Target, a Mor transcription activator domain-containing protein from Bacillota: MPKSVSFAEIKPIIGEEAALRLIDKYADSQVYIPNKMPEFPNPETRNEYIRNLSYSGKSIQELAEQFDLSKGYIYKILAGKN

Starting antibody Fv, heavy and light variable domains: VH: QVQLQQWGAGLLKPSETLSLTCAVYGGSDDAIFRSWIRQPPGKGLEWIGEIEESGGANYNPSLKSRVTISVDTSKNQFSLKLSSVTAADTAVYYCARAVPLDDTLAIVNWGQGTLVTVSS VL: DVVMTQSPLSLPVTPGEPASISCRSSQSVLNSNGSNLLDWYLQKPGQSPQLLIYLASNRASGVPDRFSGSGSGTDFTLKISRVEAEDVGVYYCMQNKHAPYTFGQGTKVEIK

This is the structural model for those sequences.
Amino acid sequence: MPKSVSFAEIKPIIGEEAALRLIDKYADSQVYIPNKMPEFPNPETRNEYIRNLSYSGKSIQELAEQFDLSKGYIYKILAGKN
Amino acid sequence: QVQLQQWGAGLLKPSETLSLTCAVYGGSDDAIFRSWIRQPPGKGLEWIGEIEESGGANYNPSLKSRVTISVDTSKNQFSLKLSSVTAADTAVYYCARAVPLDDTLAIVNWGQGTLVTVSS
Amino acid sequence: DVVMTQSPLSLPVTPGEPASISCRSSQSVLNSNGSNLLDWYLQKPGQSPQLLIYLASNRASGVPDRFSGSGSGTDFTLKISRVEAEDVGVYYCMQNKHAPYTFGQGTKVEIK
Repeated sequence: MPKSVSFAEIKPIIGEEAALRLIDKYADSQVYIPNKMPEFPNPETRNEYIRNLSYSGKSIQELAEQFDLSKGYIYKILAGKN
Repeated sequence: QVQLQQWGAGLLKPSETLSLTCAVYGGSDDAIFRSWIRQPPGKGLEWIGEIEESGGANYNPSLKSRVTISVDTSKNQFSLKLSSVTAADTAVYYCARAVPLDDTLAIVNWGQGTLVTVSS
Repeated sequence: DVVMTQSPLSLPVTPGEPASISCRSSQSVLNSNGSNLLDWYLQKPGQSPQLLIYLASNRASGVPDRFSGSGSGTDFTLKISRVEAEDVGVYYCMQNKHAPYTFGQGTKVEIK
């Protein structure tokens, strides 16, 4: 089961100002909190890295495992439909 | 409508090589993975392996030393070879195609199944 | 290997009544995109398996809306709101996140 945390638990960690900015930009949203800082600043950068790894010989299965994505999503990235 | 038809020898002796072929008919071939799955009589399903369009293959580790999946794109066919069979390899063998559905590659089309019996 | 555990293994039902099948995986099948890589198949007597549900909750083409899937992570459920005679067969869950991909033991649904 995915873990759920309340906003009241998050606010003291990030502080009042950051909490207000989160509400201002992403009100009524859900977010996944990863177990470490994401390696890539955005999906477009990650997807380009994935394409480069495919050029170097990585299979769809290997990429899906490495990036924790479905094989279908990896396929779409490699076909340029992302 | 895409249809899969499979064939091959259904009775083997121990140590022989199981060899099955699957042909794809009807409609566009949008399969990204071509798979083999088996089902011992009266038992559940076991994934044998798959081969992607680029030729990369992934096999169940329990079978990896004995299994080869190949594709013949000119005939729109793919095949399974399983060497050194024993009675434990007796099963119905299915070919299958995985196609894009939303953000997954789902196994949508299955062959009719081929019972392969390995004598004890 | 990820072990997929179904319950019950045998499910006699009265026509028109609901049915519920549980599938539990030994490891999470939820990926970083929030997708659950869990599919459901039905194998009717004498037939090949057919896809019912993909990504835990999406019905495959041609599957009646009396079938629904739910769950996340390690715990999943397939529900049939009103069982019909054509629904008899063995239901399998399958995870496709961790190779080798694995199926549950199957749940045999039959009319009593």

The site lies toward the target's C-terminus, across G57–Q61 and D68–K76. Both stretches run from loop into helix and mix charged, polar and hydrophobic side chains. Residues are numbered sequentially along each chain, with no antibody numbering scheme.

All structures and binding effects here are computed from modelled interfaces, and none is measured. Each trial edits the parent sequence, meaning the best design so far. The starting Fv has no reliable placement on the target.

## Trial 1: light S32

Light S32→D, in CDR-L1, leaves predicted binding unchanged. The aspartate forms backbone hydrogen bonds with target D68, but also brings like charges together, which may offset any benefit. The edit is not kept.

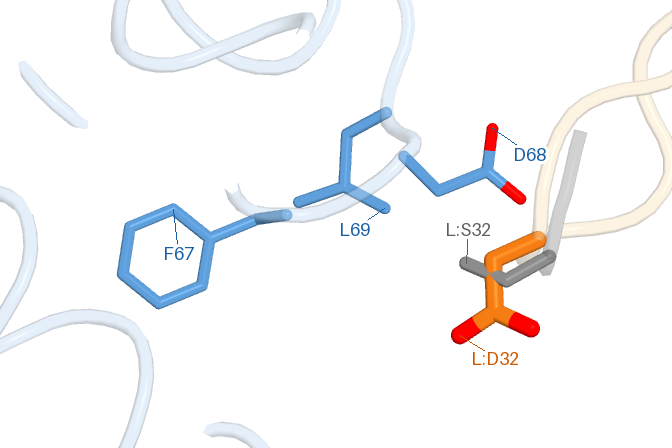
Light S32→D beside target F67, D68 and L69, with the old side chain gray, the new one orange and the target blue. In every panel, a dashed line is a polar contact in that particular model; the text goes by what most predictions agree on, which may be fewer bonds.

## Trial 2: heavy L105 and light N33

With heavy L105→Y / light N33→I, the design scores level with the parent sequence. CDR-H3 gains an aromatic ring and CDR-L1 loses a polar amide, but the Fv still finds no dependable pose, so there are no contacts to interpret. Both edits are dropped.

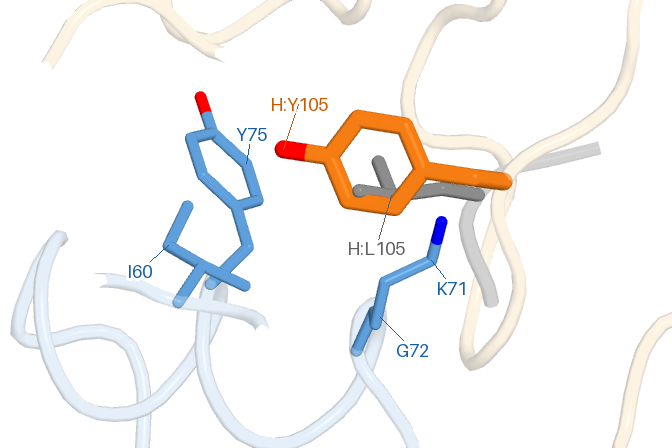
Heavy L105→Y with target I60, K71, G72 and Y75.

## Trial 3: heavy I32

Heavy I32→V makes no appreciable difference to predicted binding. Trimming a carbon from this CDR-H1 side chain leaves the placement unresolved, and isoleucine stays.

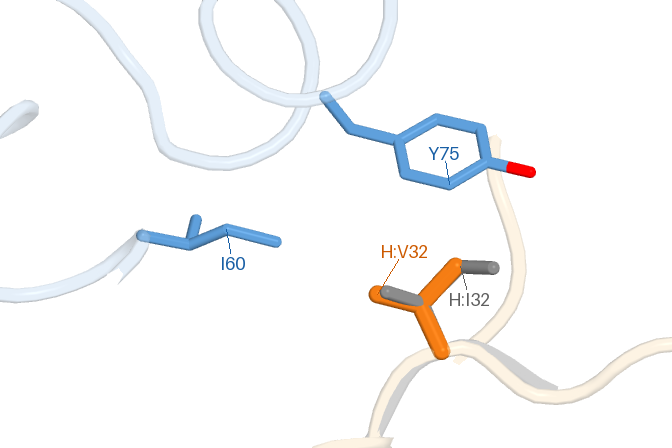
Heavy I32→V with target I60 and Y75.

## Trial 4: heavy L105

Heavy L105→E is predicted to boost binding. Where leucine gave no settled pose, this CDR-H3 glutamate forms a salt bridge with target K71, packs against it, and hydrogen-bonds to the backbone of target K71 and G72. A carboxylate can satisfy both a lysine and the exposed amides near the start of a helix, which probably helps locate the Fv. The edit enters the parent sequence.

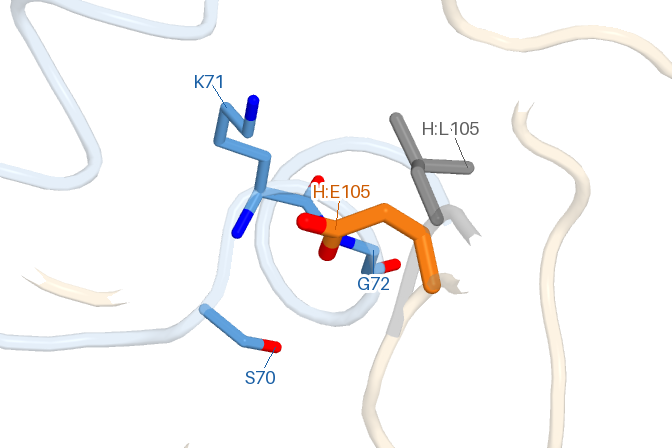
Heavy L105→E with target S70, K71 and G72.

## Trial 5: light S35

Predicted binding is improved by light S35→D. Neither serine nor aspartate at this CDR-L1 position touches the target consistently, so the contacts offer no explanation. An effect on loop shape or overall charge is possible. The aspartate is carried forward.

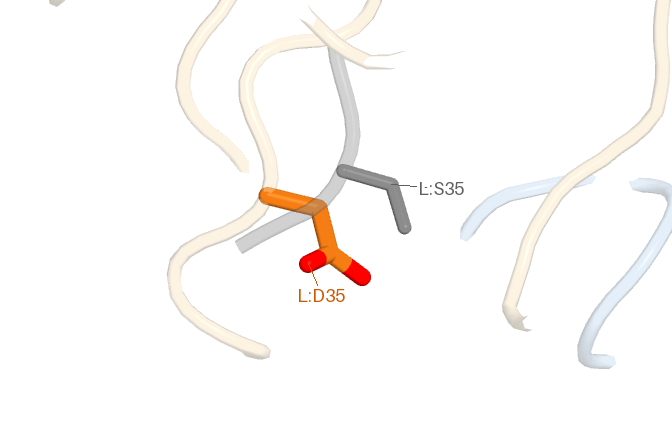
Light S35→D, with no target residue near enough to draw.

## Trial 6: heavy T104 and light Y101

Heavy T104→Q / light Y101→D is predicted to impair binding. In CDR-H3, threonine only grazes target S70, G72 and Y73, whereas glutamine hydrogen-bonds to S70. In CDR-L3, tyrosine packs against target K71 and hydrogen-bonds to it and to Q61; aspartate trades all this for a salt bridge to K71.

The neighbours shift too. Heavy D103 exchanges its backbone hydrogen bond with target S70 for one with Y73, and heavy E105 loses its bond to the target K71 backbone. This trial cannot separate the edits, and neither is kept.

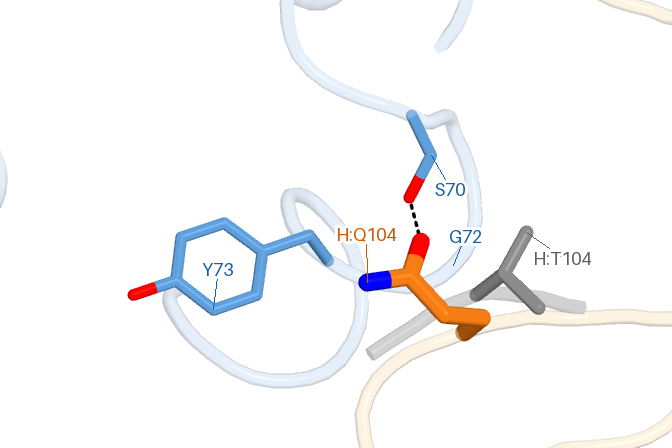
Heavy T104→Q with target S70, G72 and Y73, the old binder superposed on the new pose.

## Trial 7: heavy E105

Heavy E105→I scores far below the parent sequence. Isoleucine still packs against target K71 and G72, but the salt bridge and the hydrogen bonds to their backbone disappear, and heavy D103 loses its packing on target Y73. Filling the space seems a poor substitute for pairing with these polar groups. Glutamate stays.

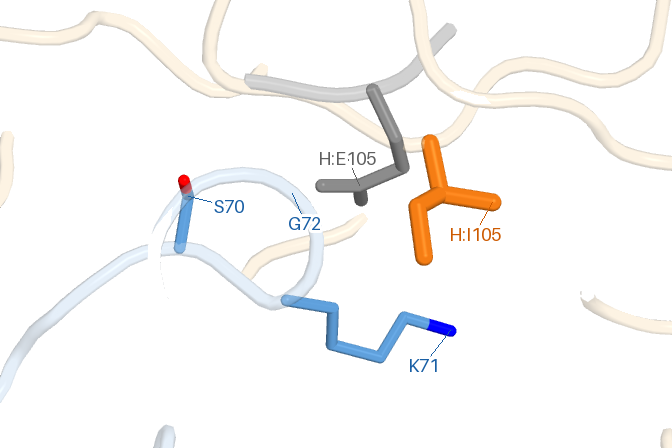
Heavy E105→I with target S70, K71 and G72.

## Trial 8: light S32

Predicted binding is unchanged by light S32→H. Histidine gives up serine's hydrogen bonding to the backbone of target F67 and D68 and adds packing on L69. The main-chain bonding to target D68 persists, which may be why the swap matters so little. Serine is retained.

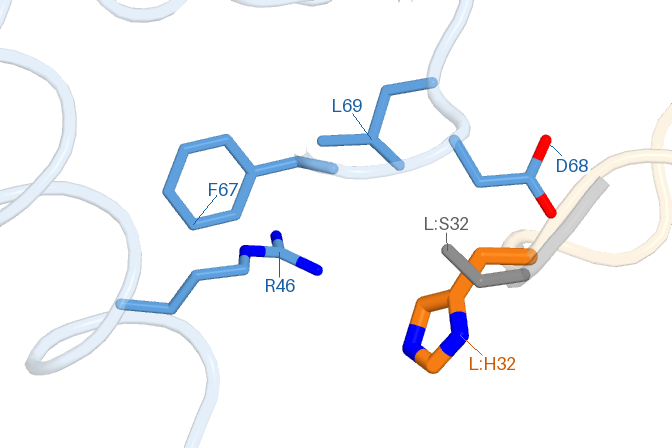
Light S32→H with target R46, F67, D68 and L69.

## Trial 9: light K97

Light K97→R, in CDR-L3, scores on a par with the parent sequence. Either residue forms a salt bridge with target D68, suggesting that the positive charge matters more than the group carrying it. Lysine remains.

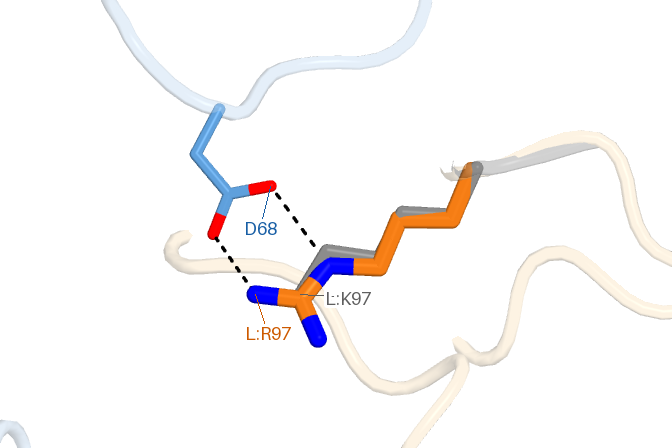
Light K97→R with target D68, the old binder superposed on the new pose.

## Trial 10: heavy T104 and light S32

The design with heavy T104→L / light S32→R is less likely to bind, by the model. Leucine only brushes target S70 and G72. Arginine keeps the main-chain bonding to target D68 but loses serine's bond to the F67 backbone.

Although light N96 gains a hydrogen bond to target K71, CDR-H3 shifts as in trial 6: heavy D103 moves its backbone bond from target S70 to Y73, and heavy E105 releases the target K71 backbone. Both trials enlarge heavy 104, making bulk there a plausible but unproven cause. The edits are discarded.

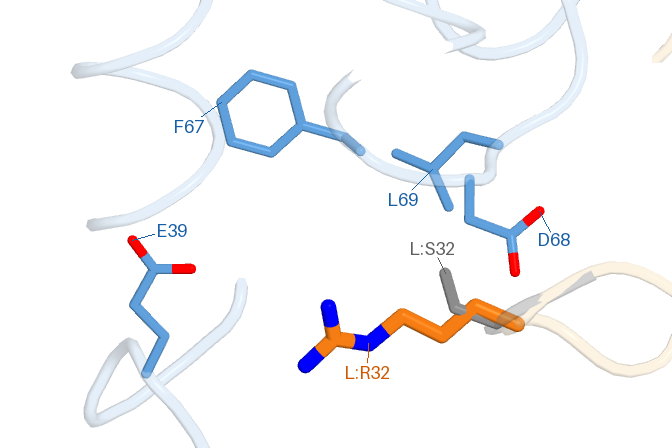
Light S32→R with target E39, F67, D68 and L69.

## Trial 11: heavy N58

Heavy N58→V, in CDR-H2, has a neutral effect on predicted binding. Valine packs against target Q61 as asparagine does, so the contact appears not to need an amide. The parent sequence stands.

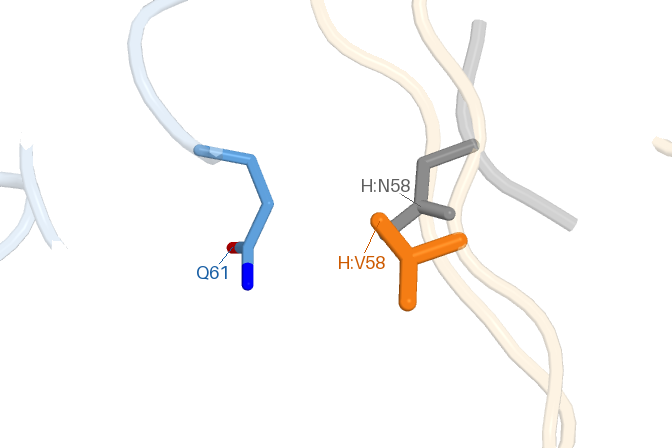
Heavy N58→V with target Q61.

## Trial 12: heavy T104 and light Y101

With heavy T104→S / light Y101→D, predicted binding is about the same. Serine skims target S70, G72 and Y73 just as threonine does, and aspartate again replaces the tyrosine's contacts with a salt bridge to target K71. Heavy E105 loses its bond to the target K71 backbone here too, so that loss alone seems tolerable.

This design differs from trial 6 only at heavy 104, which points to glutamine as the liability there. The smaller serine preserves the backbone bond between heavy D103 and target S70. Neither edit is adopted.

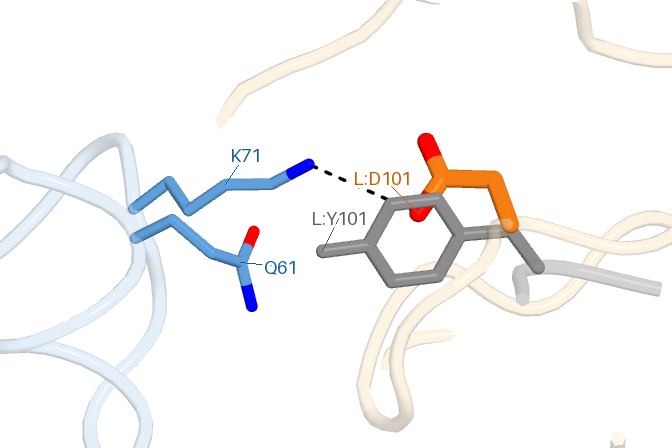
Light Y101→D with target Q61 and K71.

## Trial 13: heavy G56 and P100

Heavy G56→K / heavy P100→L is predicted to improve binding. In CDR-H2, glycine makes no lasting contact, while lysine lies along the target's G57, K58 and S59 loop. With another lysine as its neighbour, any benefit presumably comes from packing rather than charge. In CDR-H3, proline packs against target Y75, whereas leucine reaches G72 and K76.

Broader surface contact may explain the gain, but the credit cannot be divided between the edits. Both join the parent sequence.

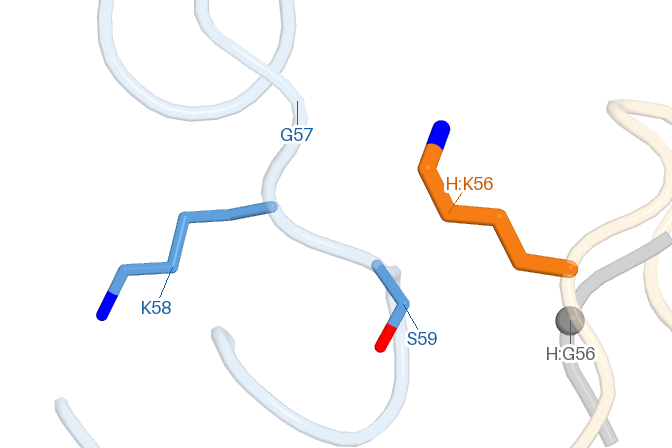
Heavy G56→K with target G57, K58 and S59.

## Trial 14: heavy F33

Heavy F33→I, in CDR-H1, leaves predicted binding where it was. The ring's packing against target I60 and K71 vanishes, and heavy K56 packs less extensively. New hydrogen bonds to the target backbone may compensate, from heavy E52 to Q61, heavy K56 to G57 and light S32 to F67. Phenylalanine is kept.

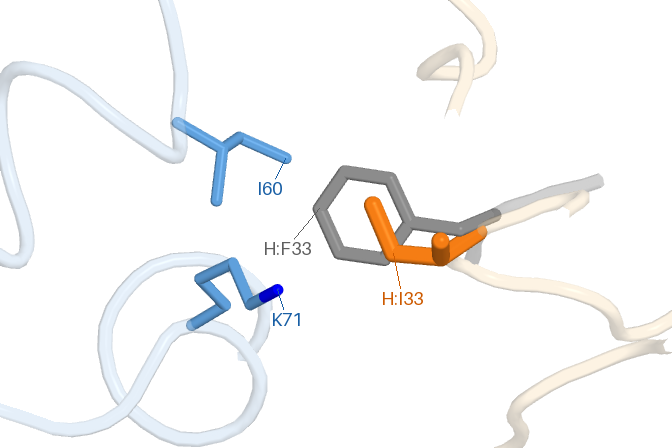
Heavy F33→I with target I60 and K71.

## Trial 15: light A60

Light A60→F scores alongside the parent sequence. This CDR-L2 position makes no sustained target contact with either residue, so the added ring apparently has nothing to engage. Alanine stays.

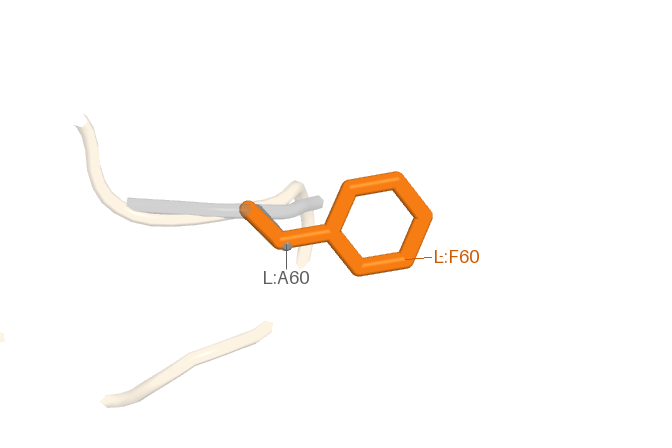
Light A60→F, with no target residue near enough to draw.

## Trial 16: heavy E105

Heavy E105→L, restoring the starting residue, is predicted to diminish binding. Like isoleucine, leucine packs against target K71 and G72 but offers no salt bridge or side-chain hydrogen bond, and heavy D103 again loses its packing on target Y73. The drop is smaller than in trial 7, though against a different parent sequence. Glutamate is retained.

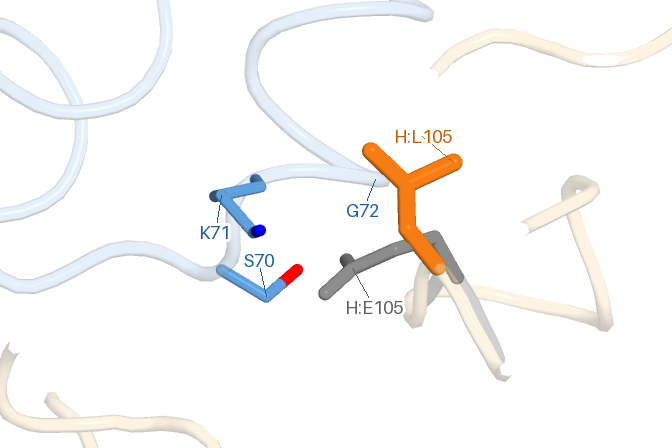
Heavy E105→L with target S70, K71 and G72.

## What the target wants

The best design comes from trial 13 and carries heavy G56→K / heavy P100→L / heavy L105→E / light S35→D. Its predicted binding is far above that of the starting Fv, although confidence in the modelled interface is only moderate.

Final sequence: VH: QVQLQQWGAGLLKPSETLSLTCAVYGGSDDAIFRSWIRQPPGKGLEWIGEIEESGKANYNPSLKSRVTISVDTSKNQFSLKLSSVTAADTAVYYCARAVLLDDTEAIVNWGQGTLVTVSS VL: DVVMTQSPLSLPVTPGEPASISCRSSQSVLNSNGDNLLDWYLQKPGQSPQLLIYLASNRASGVPDRFSGSGSGTDFTLKISRVEAEDVGVYYCMQNKHAPYTFGQGTKVEIK

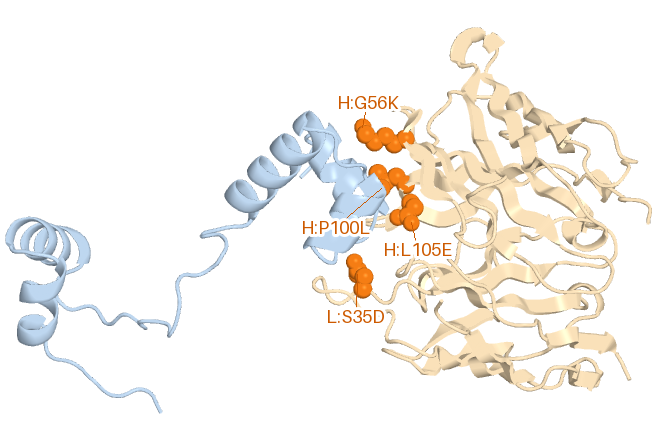
The final complex, with the target pale blue, the binder pale orange and side chains that differ from the start as orange spheres.

Above all, the predictions favor a carboxylate at heavy 105, pairing with target K71 and the adjoining backbone. Heavy E50 also forms a salt bridge to that lysine, while heavy F33 and light Y101 pack against it. On either side, heavy D103 pairs with target K76, and light K97, for which arginine serves equally, pairs with target D68. Heavy E50 and D103 are never varied, so their importance is untested.

Around these charges, the model favors heavy K56 and L100 together, covering the target's G57–S59 loop and G72 and K76. It also prefers light D35, for reasons the contacts leave open. Light 32, which binds target D68 largely through its backbone, and heavy 33 and 58 tolerate the single substitutions tried.

The predictions argue against an aliphatic side chain at heavy 105 and, more tentatively, against anything larger than threonine at heavy 104, beside target S70.